A binder for the RRM domain of Drosophila melanogaster nuclear RNA export factor 1 faces a chemically mixed surface. Helix, strand and loop meet at this site, placing charged side chains beside hydrophobic ones and leaving backbone groups available for hydrogen bonding. The problem is to cover the nonpolar parts while giving suitable partners to the polar groups that lose their water.

The target sequence is: WYQVTLQNAQIYEKETLLSALLAAMSPHVFIPQYWRVERNCVIFFTDDYEAAERIQHLGKNGHLPDGYRLMPRVRSGIPLV

The starting binder, a nanobody, is: QVQLVESGGGLVQTGDSLRLSCAASGRTFNILLMGWFRQAPGKERELVAAIFIRSGNTYYADFAKGRFTISRDNAKNMLYLRMSSLKPEDTAVYYCAAFVVIPLGRNENFLLYWGQGTQVTVSS

Here is the predicted structure of the unmutated complex.
């Protein structure tokens, strides 16, 4: 499993963040799991290695309409529920 | 669960317009967003357009902006894609999809449901 942390993303609605992830991941389709907000971060998990790798390399491609850039941190981790 | 049935595909000529429809049934109350994807021969399935059910906010892929319009009819549980100025490169199988939100304690999970697809072929 991979943990994805979107730093400083807590101010955005789920639909805004999901829309940006879907756009950045096209044509690859993935399903984020265990989605939650902790402190100032949005956290989710995926077991999809290609999705995790693409998210790691979002860089300039992961921006929102208001100019905010996704700042993903990707690490291996098991979702502890 | 959620069942999705597409219709409206077919053979058209370059420059034509076409409207795709998707009927959603089953447990539709937890749908967060619906969308259209397409898959051309030898390519991966790609997002065309999406609409969030509660807000009505829309997203379009770059190739669809200005030519395609996603819309929905909540009373009929119908999703539509109006395609105009069609080109041969729009030839693909178009799929309706739904993201369903499932609460899980302090977390949320998503399930992705697909329709069977409808063929759109644009001849020169």
């Amino acid at each position: 499993w991979y943990q994805v942390t979107l730093q400083n993303a807590q101010i955005y609605e789920k639909e805004t963040l999901l829309s940006a992830l879907l756009a950045a991941m096209s044509p690859h389709v993935f399903i984020p799991q265990y989605w939650r907000v902790e402190r100032n971060c949005v956290i989710f998990f995926t077991d999809d290695y290609e999705a995790a790798e693409r998210i790691q390399h979002l860089g300039k491609n992961g921006h929102l309409p208001d100019g905010y850039r996704l700042m993903p941190r990707v690490r291996s981790g098991i979702p502890l529920v | 669960q959620v069942q999705l049935v597409e219709s409206g595909g077919g053979l058209v000529q370059t420059g034509d317009s076409l409207r795709l429809s998707c009927a959603a049934s089953g447990r539709t109350f937890n749908i967060l967003l619906m969308g259209w994807f397409r898959q051309a021969p030898g390519k991966e399935r790609e997002l065309v357009a999406a609409i969030f059910i509660r807000s009505g906010n829309t997203y379009y892929a770059d190739f669809a902006k200005g030519r395609f319009t996603i819309s929905r009819d909540n009373a009929k549980n119908m999703l539509y894609l109006r395609m105009s100025s069609l080109k041969p490169e729009d030839t693909a199988v178009y799929y309706c999809a739904a993201f369903v939100v499932i609460p899980l304690g302090r977390n949320e999970n998503f399930l992705l449901y697909w329709g069977q697809g409808t063929q759109v072929t644009v001849s020169s």

Residues are numbered sequentially along each chain, without an antibody numbering scheme. All structures and changes in binding described here come from computation, and none has been measured.

In the starting model, the binder's CDR2 lies against a target helix, with Ser55 and Asn57 hydrogen bonding to target Glu15. CDR3 runs along a target strand, where binder Glu108 pairs its backbone with Tyr34 and Trp35 and forms a salt bridge with Lys14. Framework residues Phe37 and Glu46 touch the target loop at Val29 and Pro27, respectively. This design serves as the current lead until a candidate improves on it.

The first candidate, N107D+N109M in CDR3, leaves predicted binding essentially unchanged. Asp107 turns a hydrogen bond with target Arg36 into a salt bridge, while Met109 gives up a hydrogen bond to the backbone of target Tyr34 and packs against that residue instead. Binder Arg106 also gains a salt bridge with target Glu38. Charge pairs must repay the cost of shedding water, which may explain the lack of net benefit.

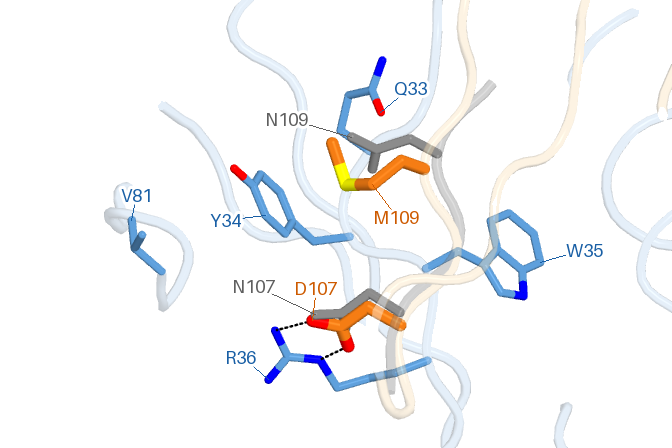
N107D+N109M near target Gln33, Tyr34 and Arg36, with old side chains in gray, new ones in orange and target residues in blue. In every panel, a dashed line is a polar contact in that particular model; a bond that most other predictions lack is treated as absent in the text.

With N107F+F110L, predicted binding stays about the same. Phe107 loses the hydrogen bond to target Arg36 but reaches Leu80 and Val81. The smaller Leu110 keeps target Pro32, releases Lys14 and Trp35, and makes a backbone hydrogen bond to Gln33. Packing is redistributed without evident profit.

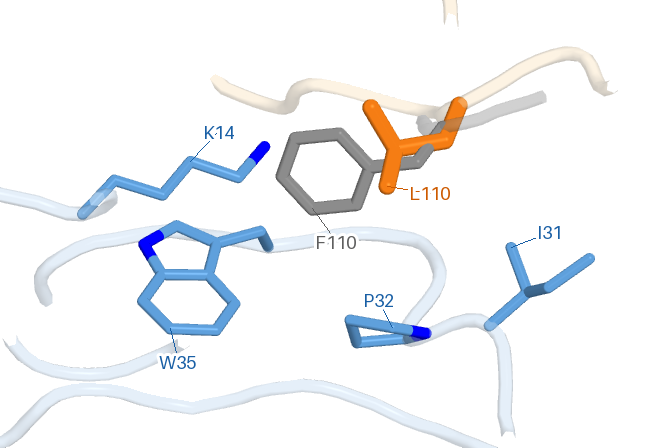
F110L beside target Lys14, Ile31, Pro32 and Trp35.

N107S alone makes no appreciable difference to predicted binding. The short serine still touches target Tyr34 but neither packs against Arg36 nor hydrogen bonds to it. The original asparagine's contact with that arginine therefore seems dispensable.

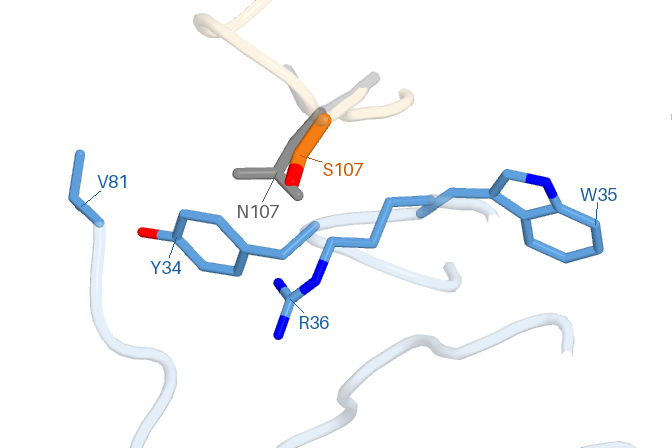
N107S with target Tyr34, Trp35, Arg36 and Val81.

Taken by itself, F110L leaves predicted binding level with the current lead. Leucine loses target Trp35, but here it touches Lys14, Leu18 and Pro32, and its backbone bonds to Gln33. An aliphatic side chain can apparently stand in for the aromatic ring on this patch.

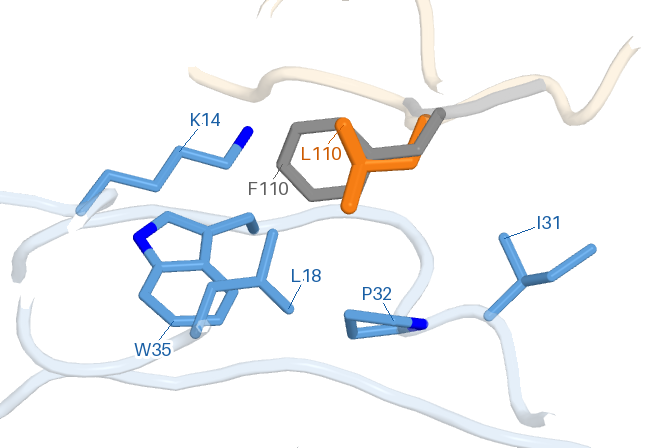
F110L among target Lys14, Leu18, Ile31, Pro32 and Trp35.

L33S+L112I produces no real shift in predicted binding. Binder Leu33, in CDR1, only grazes target Leu18 and Leu22, and serine has no lasting contact. In CDR3, Ile112 packs against target Ile31 as leucine does, consistent with their similar size and hydrophobicity. New contacts from the binder's framework Leu47 to target Leu22 and Val29 bring no net advantage.

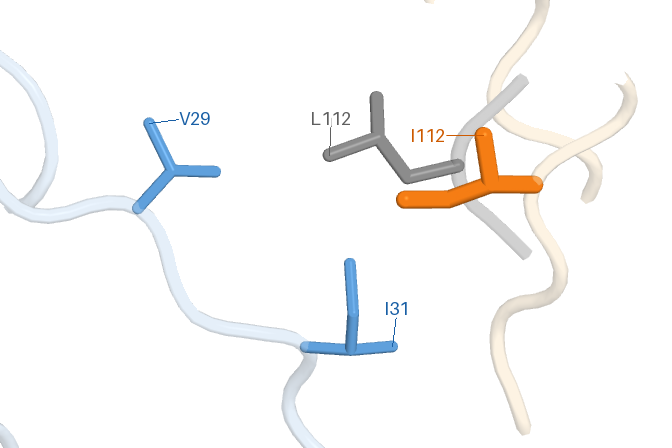
L112I next to target Val29 and Ile31.

For N107E+E108R, predicted binding is reduced. The complex cannot be modelled with confidence, so the new contacts are unknown. Replacing Glu108 with arginine removes the salt-bridge partner of target Lys14 and would put a positive charge in its place. That is a plausible cause, although Glu107 may contribute too.

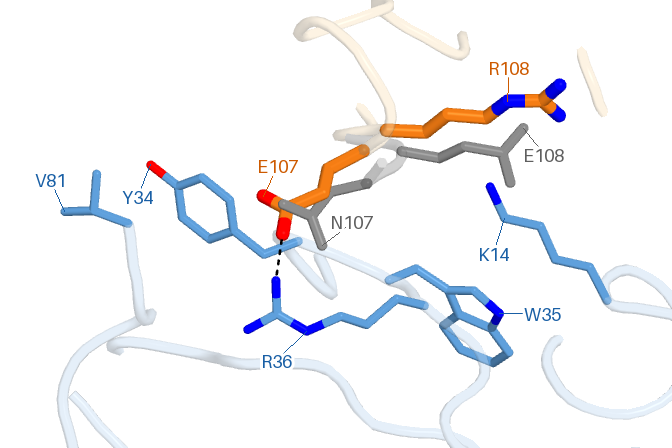
N107E+E108R with target Lys14, Tyr34, Trp35 and Arg36.

N107F on its own leaves predicted binding where it was. The ring retains packing against target Tyr34 and Arg36 and adds Val81, at the expense of the hydrogen bond. Since serine and phenylalanine fare alike, side-chain size seems to matter little here.

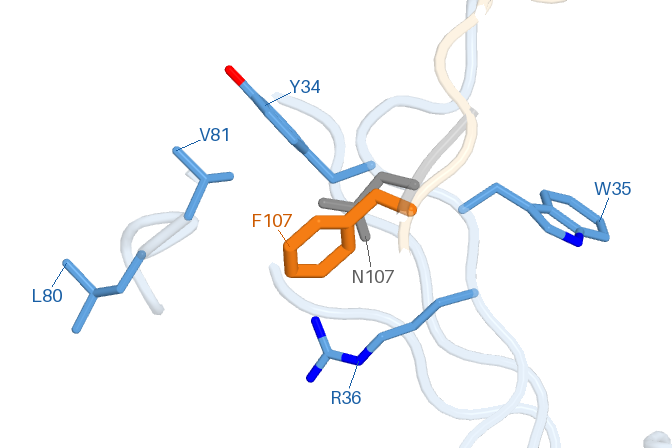
N107F near target Tyr34, Arg36, Leu80 and Val81.

Predicted binding is likewise unchanged by L104I, in CDR3. Leucine rests on target Tyr34, whereas isoleucine, which branches closer to the backbone, makes no persistent contact. In this background the packing appears to be worth little.

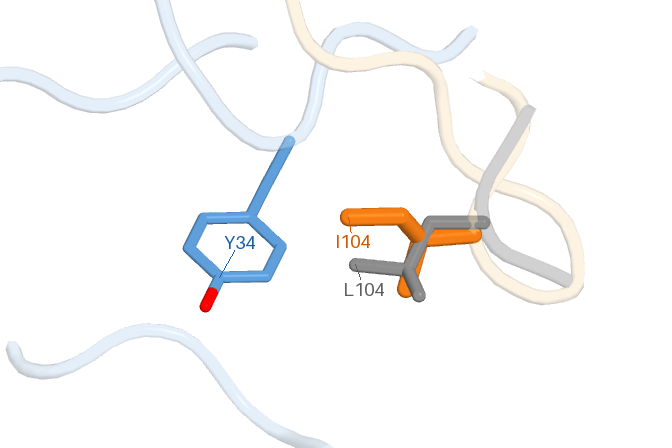
L104I beside target Tyr34.

F29S+N109Q has no clear effect on predicted binding. Position 29, in the binder's CDR1, stays clear of the target with either side chain. Gln109 preserves the amide and its hydrogen bond to the backbone of target Tyr34, while its packing moves from Gln33 to Tyr34. The current lead is still the starting design.

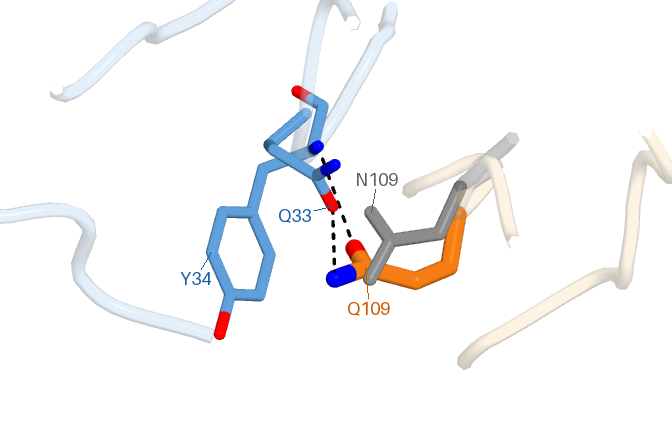
N109Q with target Gln33 and Tyr34.

Y59L, in CDR2, improves predicted binding. Tyrosine packs against Ala23 of the target helix, and leucine reaches Leu22 as well. A compact, branched hydrocarbon probably fits this nonpolar surface better than a flat phenol. Elsewhere, binder Leu47 meets target Pro27, Phe99 meets Ile31, and the backbone of Phe110 bonds to Gln33, although Asn109 loses its packing there. This candidate becomes the current lead.

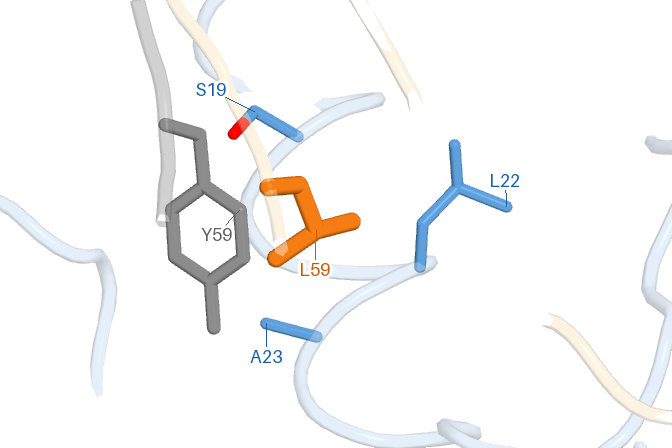
Y59L against target Ser19, Leu22 and Ala23.

Adding F99Y+F110M in CDR3 improves predicted binding again. Tyr99 leaves target Ile31 and only brushes Leu22 and Phe30. Met110 takes up Ile31, giving up the phenylalanine's contacts with Lys14, Pro32 and Trp35 but keeping the backbone bond to Gln33. Binder Arg106 gains a salt bridge with target Glu38, while like charges approach between Arg106 and target Arg36, and between binder Glu44 and target Glu50. Methionine's flexibility may let the loop settle better, but neither mutation can be credited separately. Both are carried forward.

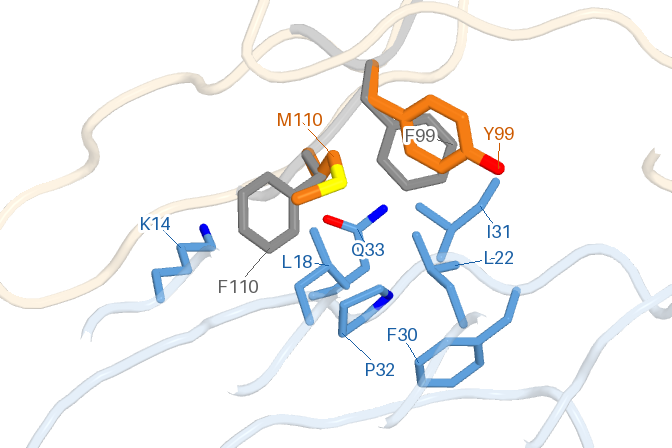
F99Y+F110M with target Leu22, Phe30, Ile31, Pro32 and Gln33.

With N107S+N109V, predicted binding is improved, and the pair joins the current lead. The hydrogen bonds to target Arg36 and to the Tyr34 backbone both disappear, and serine and valine simply pack against Tyr34. Valine favors extended backbone conformations and might steady the strand pairing at neighboring Glu108. The earlier neutral result for N107S hints that valine matters, but valine is not tested alone and the background now differs.

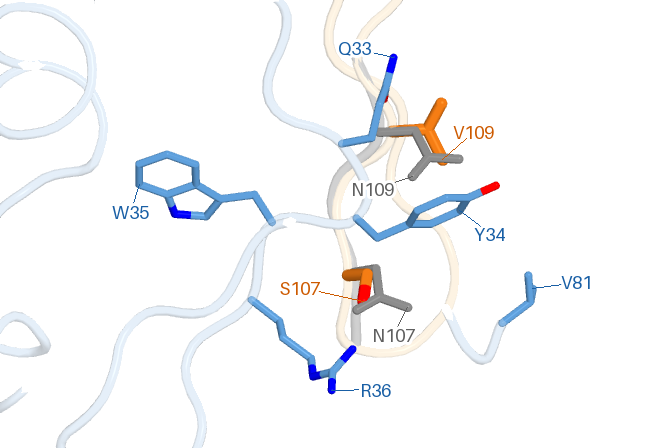
N107S+N109V near target Gln33, Tyr34 and Arg36.

Y99F+S107P sharply reduces predicted binding. Phe99 makes only glancing contact with target Phe30, Ile31 and Pro32, and Pro107 adds Arg36 to its packing on Tyr34. However, binder Leu104 loses the contact it now has with target Val81, and Arg106 loses its salt bridge with Glu38. Proline restricts the backbone and may distort CDR3, though the lost hydroxyl at position 99 could share the blame.

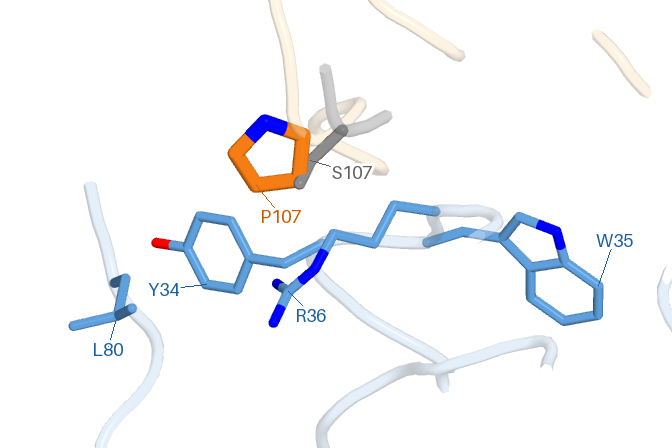
S107P with target Tyr34, Trp35, Arg36 and Leu80.

Under L59Y+L104I, predicted binding falls far below that of the current lead. The restored tyrosine gains a hydrogen bond to target Ser26 but abandons Leu22, and Ile104 loses both Tyr34 and Val81. The result agrees with the earlier advantage of Leu59. L104I, though neutral before, may also cost more now that Leu104 has additional packing to lose.

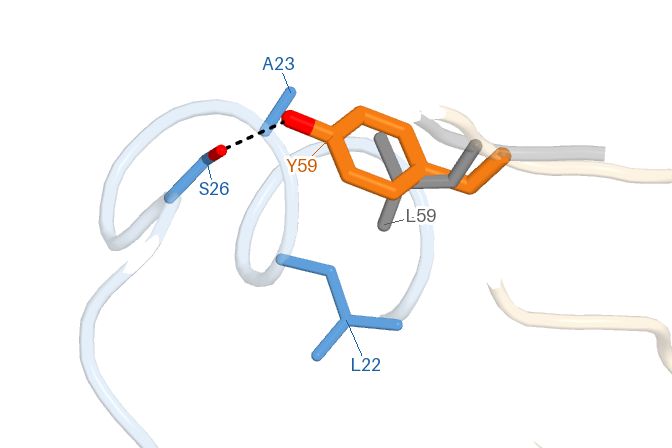
L59Y beside target Leu22, Ala23 and Ser26.

The single mutation L112F brings a large reduction in predicted binding. Phenylalanine still packs against target Ile31, and binder Tyr99 even gains a hydrogen bond to the backbone of target Phe30. The contacts do not explain the loss, though the ring may be too bulky for a place that accommodates leucine or isoleucine.

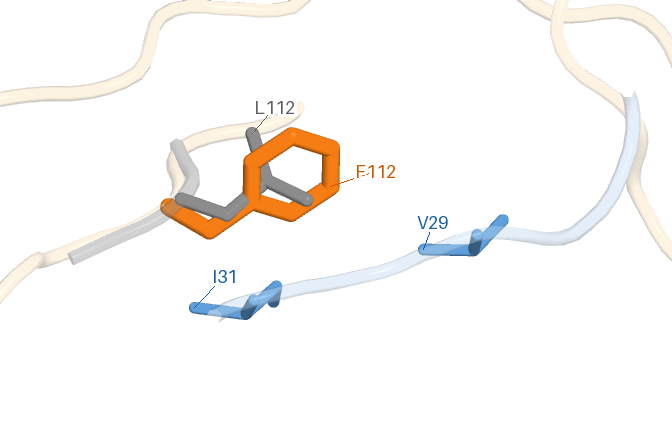
L112F next to target Val29 and Ile31.

L112N reduces predicted binding, though less severely. Asparagine also touches target Ile31, and neighboring binder residues gain packing on Val29, Ile31 and Pro32. The amide is near leucine in size, so the likely penalty is a polar group placed against hydrocarbon.

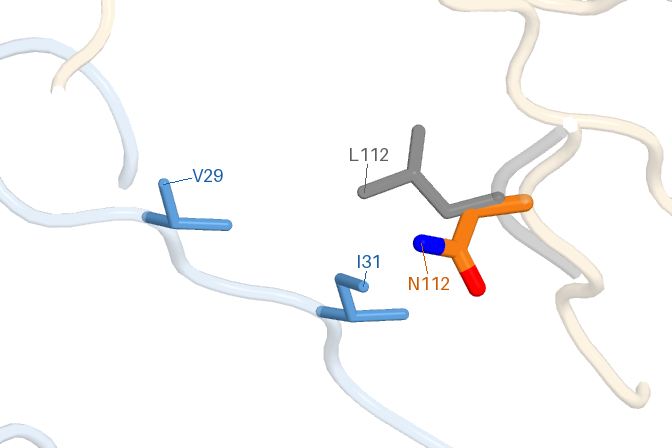
L112N with target Val29 and Ile31.

With E108N, predicted binding is greatly reduced. Backbone pairing with target Tyr34 and Trp35 survives, but the salt bridge to Lys14 becomes a hydrogen bond from a shorter, neutral side chain. This suggests that the glutamate's charge, and perhaps its reach, is important, in keeping with the loss in the candidate that carries Arg108.

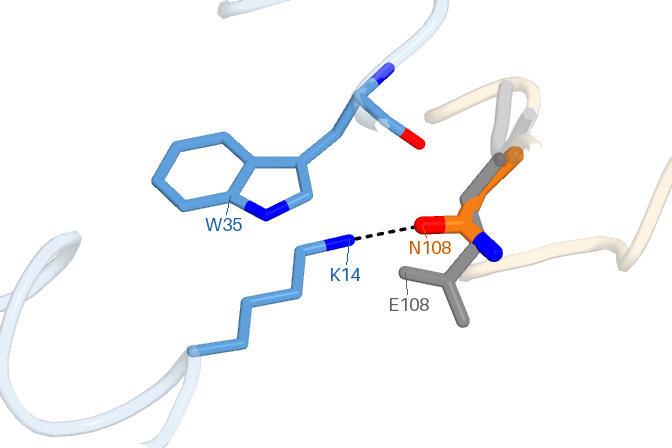
E108N near target Lys14 and Trp35.

S107P+M110F reduces predicted binding by a wide margin. Phe110 keeps target Ile31 and spreads across Lys14, Leu18, Pro32 and Trp35, while Pro107 adds Arg36. Yet binder Leu104 again loses target Val81. Proline is common to both candidates that show this particular pattern, making it a suspect, although it is never tested alone. More extensive contact evidently does not guarantee a better prediction.

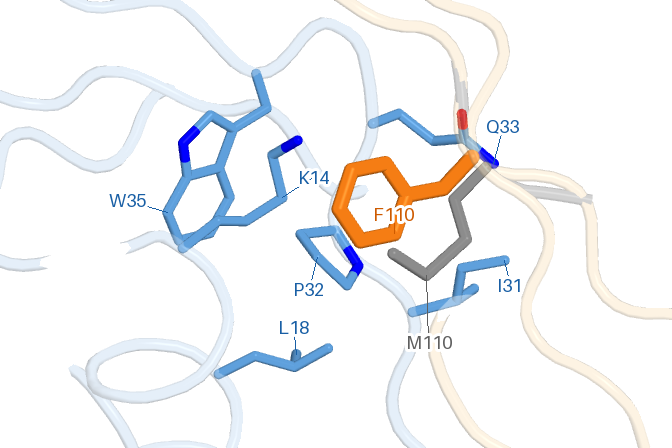
M110F among target Lys14, Leu18, Ile31, Pro32 and Trp35.

The best design overall carries Y59L+F99Y+N107S+N109V+F110M. Its predicted binding is greatly improved over the start, and its interface is modelled with moderate confidence.

Its sequence is: QVQLVESGGGLVQTGDSLRLSCAASGRTFNILLMGWFRQAPGKERELVAAIFIRSGNTLYADFAKGRFTISRDNAKNMLYLRMSSLKPEDTAVYYCAAYVVIPLGRSEVMLLYWGQGTQVTVSS

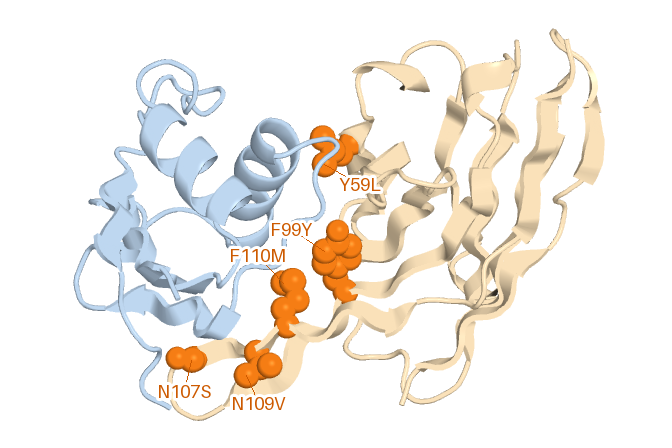
The final complex, with the target in pale blue, the binder in pale orange and side chains that differ from the start as orange spheres.

The predictions favor a binder that pairs CDR3 with the target strand at Tyr34 and Trp35 and offers Lys14 a glutamate at position 108. Around this anchor they favor aliphatic side chains of moderate size: leucine at 59 against target Leu22 and Ala23, and leucine at 112 against Ile31, where isoleucine also seems tolerated. Tyr99 with Met110, and Ser107 with Val109, are supported as pairs, with methionine on target Ile31 and the latter pair on Tyr34. Binder Leu104 is best retained against target Tyr34 and Val81. The CDR2 hydrogen bonds to target Glu15 and the framework contacts with Pro27 and Val29 persist, but their value is untested.

The predictions disfavor removing the negative charge at 108, placing phenylalanine or asparagine at 112, returning to tyrosine at 59 and, less certainly, introducing proline at 107. Extra contact with target Arg36 shows no benefit. At this site, the modelled interface appears to depend on one well-placed charge pair and nonpolar side chains of the right shape.